Scientist: The target is a bacterial DSBA oxidoreductase. The site for our 94-residue minibinder spans a helical stretch and neighbouring loops.

Target sequence: MITTATGELSLPVSDRDHIRGPKNAPVTLVEYSDYECPYCGRAHFIVKELQQLTGDLMRFVYRHFPLTSVHPHAEQAAEAAEAAGAQGKFWEMHNHLLEHQQALDRKHLIEYAANLGLDVPRFSHELAEHAHVARIREDLLSGIQSGVNGTPTFFINGVRHDGSYDLRSLLAAIQNAAES

Starting binder: LPAWLKGMPPEEQAAYIQRMNGIIIFILKDFVKLTDLPESDKKRMTKALNAVDKIVKADPNLPPTFLEEWFAKNKGDFLPEVLAIADKLIKRAQ

Predicted structure:
């Protein structure tokens, strides 16, 4: 058994994850993130730009890390993303949540689902029953075990990115990882 | 103490340290709550984490080494698995 090393991702990326980008990309960028965290909102636009700049070099993986002690709507926003994902619209809801971080109460979440053309009664029922909380808490535990102590936290090919997460720093780290 | 923080005014350094300590304690409470552990162990560890949370909230000027030292002194209250996570989270904050 390998004792966890600093910077090693404890839960490997698999088909359970929400993955955007080329399936066989040489670089996998994992983000542990909180939909109500302002830093995660800024990181969202950096990741969008990275995806454009890196093209086929990188795939992106989003994992939930709701800090509910400071962000009261973080877990329900994650539930909305998962409920939308159950209807094939995870990334659409994901983008919308990060771009509307001041409007994450239940009424707004249902409105977003309607605007995405989701089955709103199903979506609303899944939120009310907390149908996806177990999955969200699996992500949370995996982040804790990987040493995530704040959001956003990035891992590049399983190694925690400890540098600045501005565009230049992340792009350089991704390009270096692609060359390994 | 991260290098970028050293260039900040002292009150901003203290606020960051207090906030980071609070987040780490909250994450550990979630870990204890959500992990399959005996209920008596969960109660004991949560009680200890609540106690250190009160200390952190009450003193805005704790040194950046405070949590590391506190866990060293209070290690008997925690299962080894939880101590390993605490160490990992604290070292990442430094």
């Amino acid at each position: 058994m390998i004792t966890t090393a600093t910077g090693e991702l404890s839960l490997p990326v698999s088909d359970r994850d929400h993955i955007r980008g080329p399936k066989n990309a040489p670089v996998t960028l994992v983000e542990y993130s909180d939909y109500e965290c302002p830093y995660c909102g800024r990181a969202h636009f950096i990741v969008k730009e990275l995806q454009q700049l890196t093209g086929d070099l990188m795939r992106f993986v989003y994992r939930h890390f709701p800090l509910t002690s400071v962000h009261p709507h973080a877990e329900q926003a994650a539930e909305a993303a998962e409920a939308a994902g159950a209807q094939g619209k995870f990334w659409e809801m994901h983008n919308h949540l990060l771009e509307h971080q001041q409007a994450l109460d239940r009424k707004h979440l249902i409105e977003y689902a309607a605007n995405l053309g989701l089955d709103v009664p199903r979506f609303s029922h899944e939120l009310a029953e907390h149908a996806h909380v177990a999955r969200i808490r699996e992500d949370l535990l995996s982040g804790i075990q990987s040493g995530v102590n704040g959001t956003p936290t990035f891992f590049i090919n399983g190694v925690r990115h400890d540098g600045s997460y501005d565009l230049r720093s992340l792009l350089a780290a991704i390009q270096n990882a692609a060359e390994s | 103490l991260p290098a970028w923080l050293k260039g900040m005014p002292p009150e901003e350094q203290a606020a960051y340290i207090q906030r980071m300590n609070g987040i780490i304690i909250f994450i550990l409470k979630d870990f204890v709550k959500l992990t399959d552990l005996p209920e008596s162990d969960k109660k004991r560890m949560t009680k200890a984490l609540n106690a250190v949370d009160k200390i952190v909230k009450a003193d805005p000027n704790l040194p950046p080494t405070f949590l590391e030292e506190w866990f060293a002194k209070n290690k008997g209250d925690f299962l080894p698995e939880v101590l390993a996570i605490a160490d990992k989270l604290i070292k990442r904050a430094q």

Colleague: Every structure and every effect on binding here is computed, not measured. The binder meets the site with helices 1 and 4. Each variant is built from and compared with the template, the best design so far.

Scientist: Is binding enhanced by L89Y with A93H?

Colleague: No, it is predicted to be greatly diminished. Binder L89 rests against target G147 and N149, hydrogen-bonding to N149 through its backbone, while binder A93 grazes N149. The variant cannot be placed reliably. Larger rings may crowd this loop, but neither replacement is tested alone.

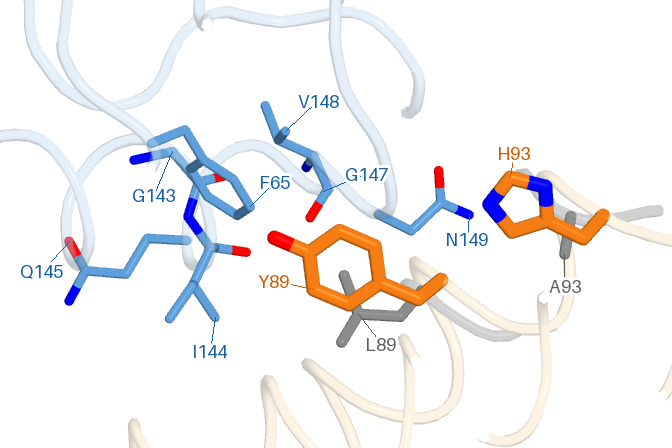
L89Y and A93H on the template's pose near target G147 and N149, with old side chains gray, new ones orange and target residues blue. The close-ups each come from a single predicted structure, whose polar contacts are dashed; a bond that most other predictions lack is treated as absent in the text.

Scientist: With K88Y, would the binder hold on more firmly?

Colleague: No, far less firmly, by prediction. Binder K88 lies against target G147 and hydrogen-bonds to the backbone of Q145. With tyrosine, no dependable arrangement emerges, perhaps because a rigid ring cannot fit where flexible lysine does.

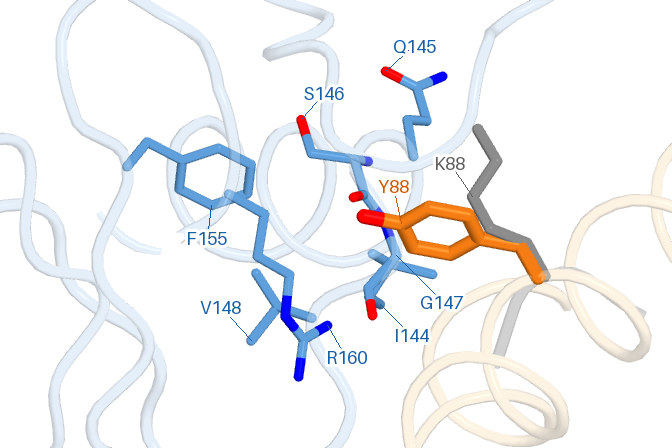
K88Y laid onto the template's pose near target Q145 and G147.

Scientist: I only have budget for variants that improve binding. Does R92K qualify?

Colleague: It doesn't; predicted binding goes down. Binder R92 contacts target T6 and the like-charged R160, and forms a salt bridge with D162. Lysine keeps only R160, so the likely cost is losing a polar partner without gaining another.

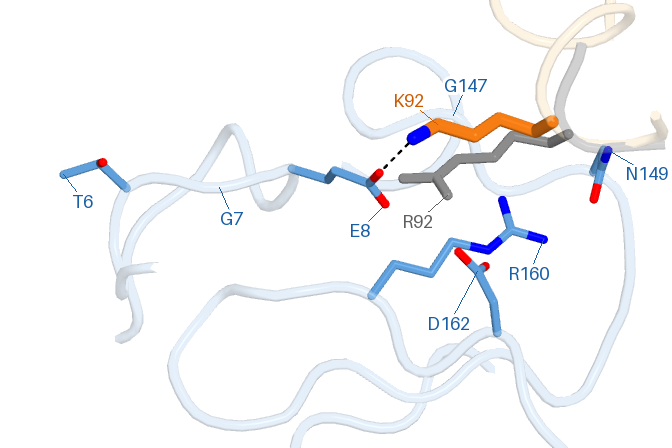
R92K near target T6, R160 and D162.

Scientist: Is binding enhanced by D30E?

Colleague: Yes, predicted binding is enhanced. On helix 1, binder D30 hardly reaches target L140, whereas glutamate settles against it. The extra methylene probably supplies the reach, although binder I27 loses target L67. This variant becomes the template.

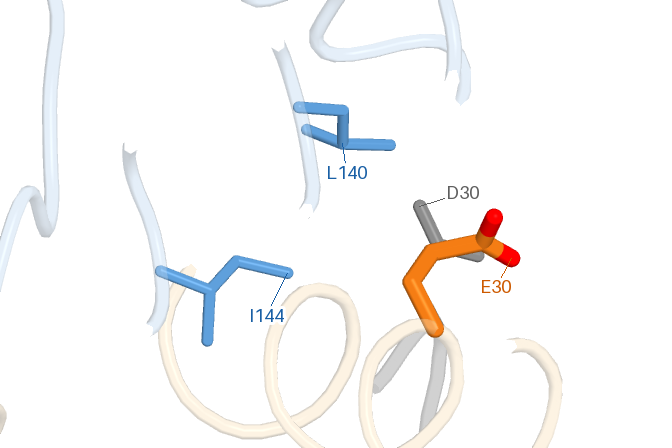
D30E beside target L140 and I144.

Scientist: Would F26H with L34D give a firmer hold?

Colleague: No, a far weaker one is predicted. Binder F26 covers target L67, T68 and S69, and binder L34 leans on target R137. The variant's placement is uncertain. Making both hydrophobic side chains polar plausibly undermines helix 1's packing.

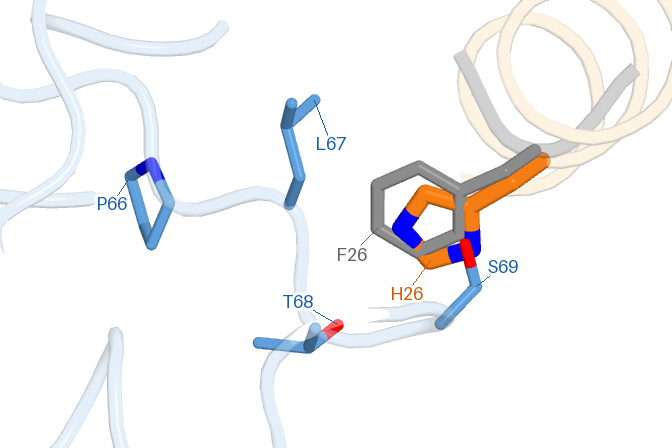
F26H beside target L67, T68 and S69.

Scientist: Does A93G earn a place in the budget?

Colleague: It doesn't; computed binding is flat. Alanine and glycine both only brush target N149, suggesting that this methyl group contributes little. The template keeps alanine.

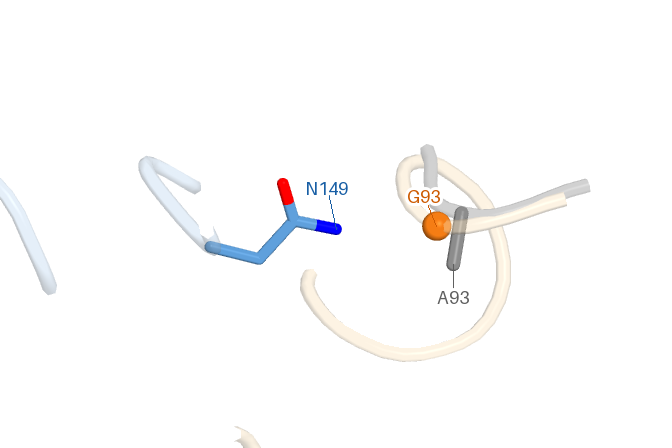
A93G near target N149.

Scientist: Do I24H and R92N together enhance binding?

Colleague: Yes, by prediction, and both enter the template. Binder I24 has no steady partner, while histidine just reaches target N149. Binder N92 gives up the salt bridge with target D162 but still touches R160, now without charge repulsion. It hydrogen-bonds to the backbone of target G147, and its own backbone bonds to N149. Binder I85 also gains target I144, while binder L89 loses G147. A neutral amide may suit this loop, though neither replacement can claim sole credit.

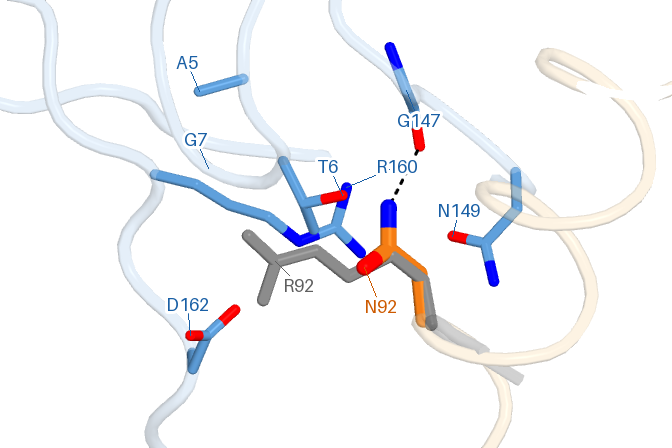
R92N among target G147, N149, R160 and D162.

Scientist: With E30F and F31Y, would the binder grip more firmly?

Colleague: No, the modelled grip is far weaker. Binder position 30 keeps target L140 and adds R137, while binder position 31 stays on target L141 and I144. These contacts don't explain the drop.

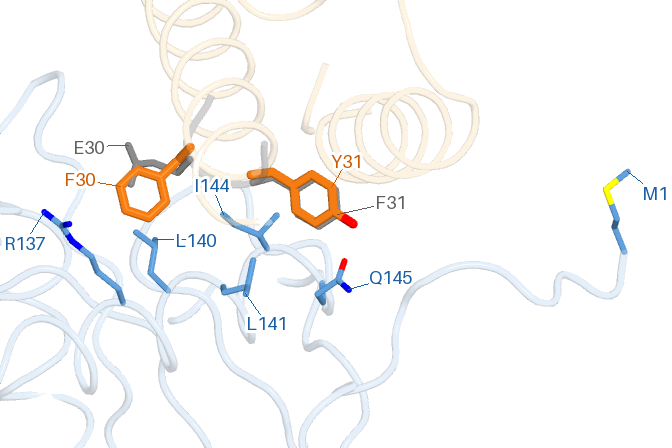
E30F and F31Y near target R137, L140, L141 and I144.

Scientist: Does F26R qualify as an improvement?

Colleague: It doesn't; predicted binding falls. Arginine leaves target L67, T68 and S69 for V70, and binder I23 loses target L67. Binder H24 gains a hydrogen bond to target N149 and binder L89 regains target G147, but these apparently cannot make up for the ring's packing.

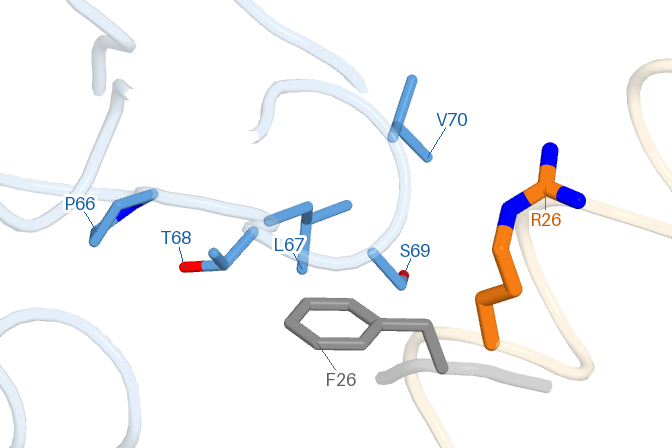
F26R beside the target loop from P66 to V70.

Scientist: Is binding enhanced by K33D?

Colleague: No, it is predicted to be essentially unaltered. Binder K33 sits near target R137, another positive charge. Aspartate removes that pairing but finds no lasting partner, so the repulsion seems minor. Lysine stays.

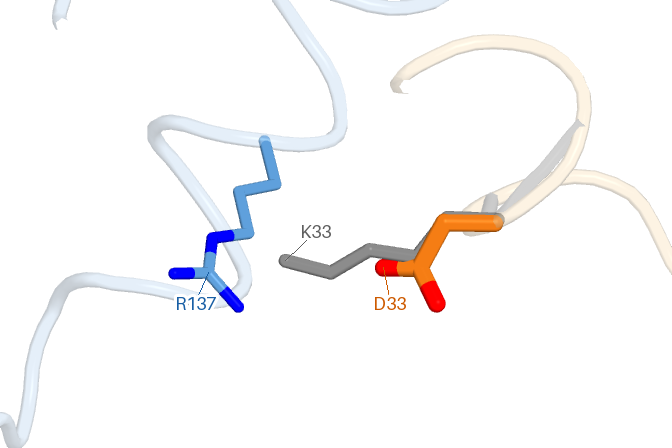
K33D near target R137.

Scientist: Would F31H with A93S hold the target more firmly?

Colleague: No, less firmly, as modelled. Binder F31 spans target L141 and I144; histidine keeps only I144, which binder I85 loses. Serine, like alanine, skims target N149. The smaller, more polar ring may cover the hydrophobic patch poorly, though this pair doesn't isolate it.

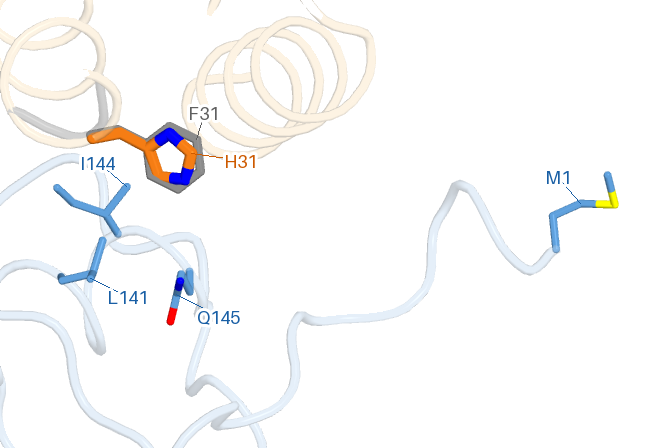
F31H beside target L141 and I144.

Scientist: Does E81D with K88T merit the budget?

Colleague: It doesn't; expected binding is flat, so neither is kept. Binder E81 has no stable contact, and aspartate only grazes target M1. Threonine drops binder K88's hydrogen bonds to target T4 and the Q145 backbone, and scarcely meets G147. Those bonds appear dispensable, which fits bulk being the trouble with K88Y.

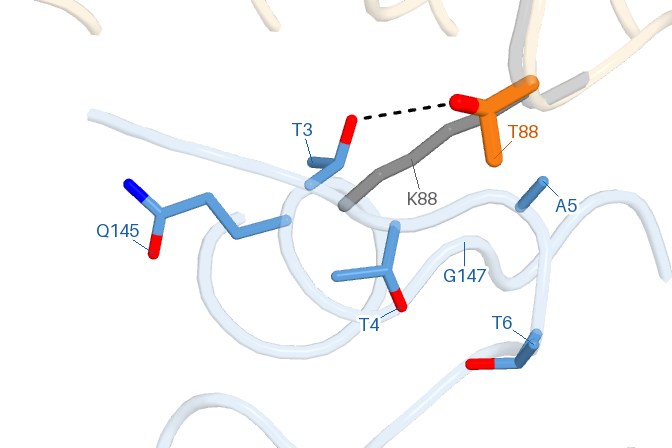
K88T near target T4, Q145 and G147.

Scientist: Is binding enhanced by F26D with E30R?

Colleague: No, predicted binding is diminished. Binder D26 trades the ring's loop packing for a hydrogen bond to target S69. Binder R30 leaves target L140 for a hydrogen bond to T68 and a salt bridge with E75, but approaches the positive R137. Binder I23, H24 and L89 change contacts as with F26R. The new polar links seem not to repay the lost packing.

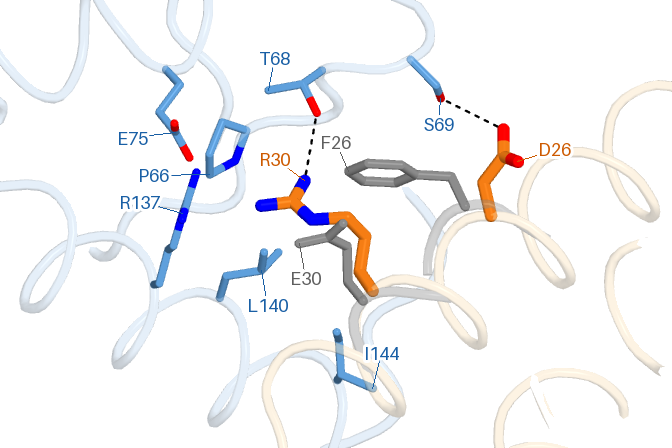
F26D and E30R among target T68, S69, E75, R137 and L140.

Scientist: Would F26S alone give a firmer hold?

Colleague: No, the computed hold is far weaker. Serine hydrogen-bonds to target S69 but leaves L67 and T68. Binder I23 also loses target L67, and binder L34 loses target L141, suggesting that the ring helps seat the whole helix.

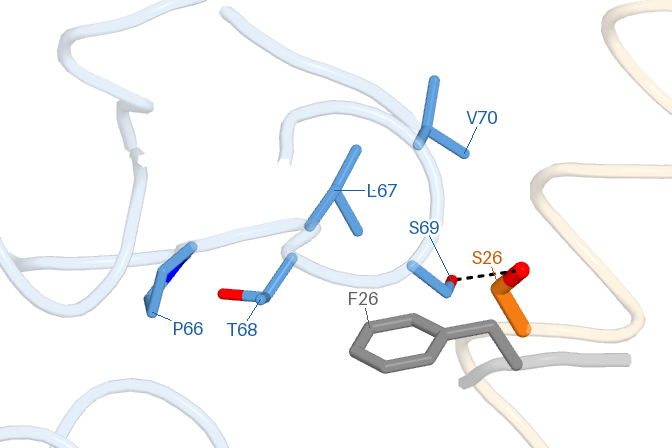
F26S beside target L67, T68 and S69.

Scientist: Does R19Y with I27L qualify?

Colleague: It qualifies; predicted binding goes up, and both join the template. Binder R19 only brushes target V70 and H71, whereas tyrosine rests on V70. Binder L27 keeps isoleucine's partners, target F65, I144 and N149. Binder H24 gains a hydrogen bond to target N149, and binder F31 and L89 pick up target Q145 and G147, respectively. Binder I23 and I85 lose target L67 and I144. Better nonpolar fit is plausible, but the replacements' shares cannot be separated.

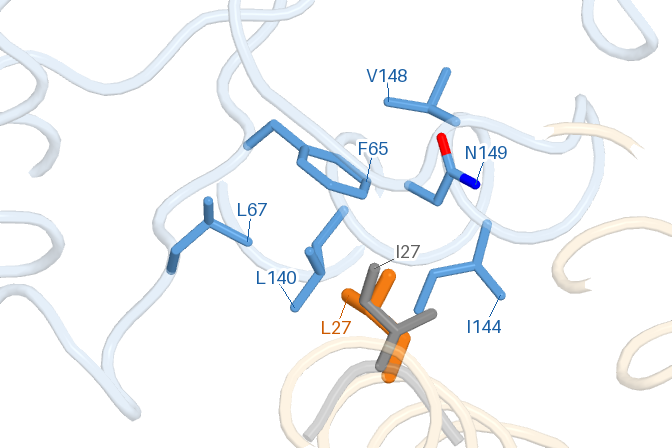
I27L among target F65, I144 and N149.

Scientist: Which design comes out best overall?

Colleague: The one carrying R19Y, I24H, I27L, D30E and R92N. It is predicted to bind far better than the start, with a confidently modelled interface.

Its sequence: LPAWLKGMPPEEQAAYIQYMNGIHIFLLKEFVKLTDLPESDKKRMTKALNAVDKIVKADPNLPPTFLEEWFAKNKGDFLPEVLAIADKLIKNAQ

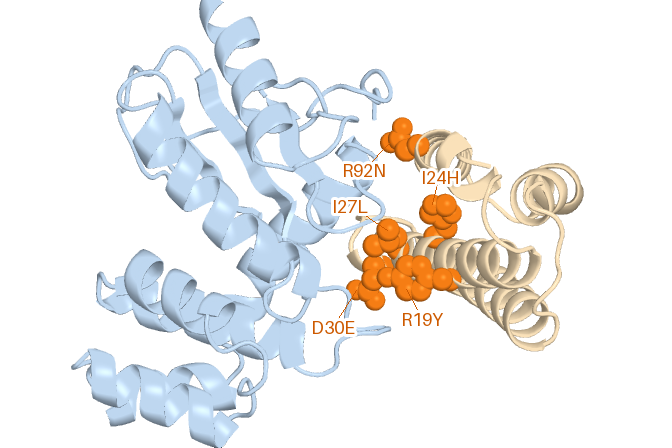
The final complex, with the target pale blue, the binder pale orange and side chains that differ from the start as orange spheres.

Scientist: So what does this target want from a binder?

Colleague: The predictions favor a largely hydrophobic face on helix 1. The clearest preference is binder F26 against the target loop from L67 to S69. Binder L27, F31 and L34 extend that face over target F65, I144 and L141, and glutamate at binder position 30 reaches target L140 better than aspartate. Binder Y19 on target V70 is favored together with L27.

Around target G147 and N149, they favor hydrogen-bonding side chains, binder H24 and N92, supported only as a pair, with binder L89 packed alongside.

They disfavor polar or charged replacements at binder position 26, tyrosine at 88 and lysine at 92. Paired variants also caution against polar residues at 31 and 34, rings at 89 and 93, and E30F with F31Y. Here, extra hydrogen bonds and salt bridges appear to be poor substitutes for nonpolar packing.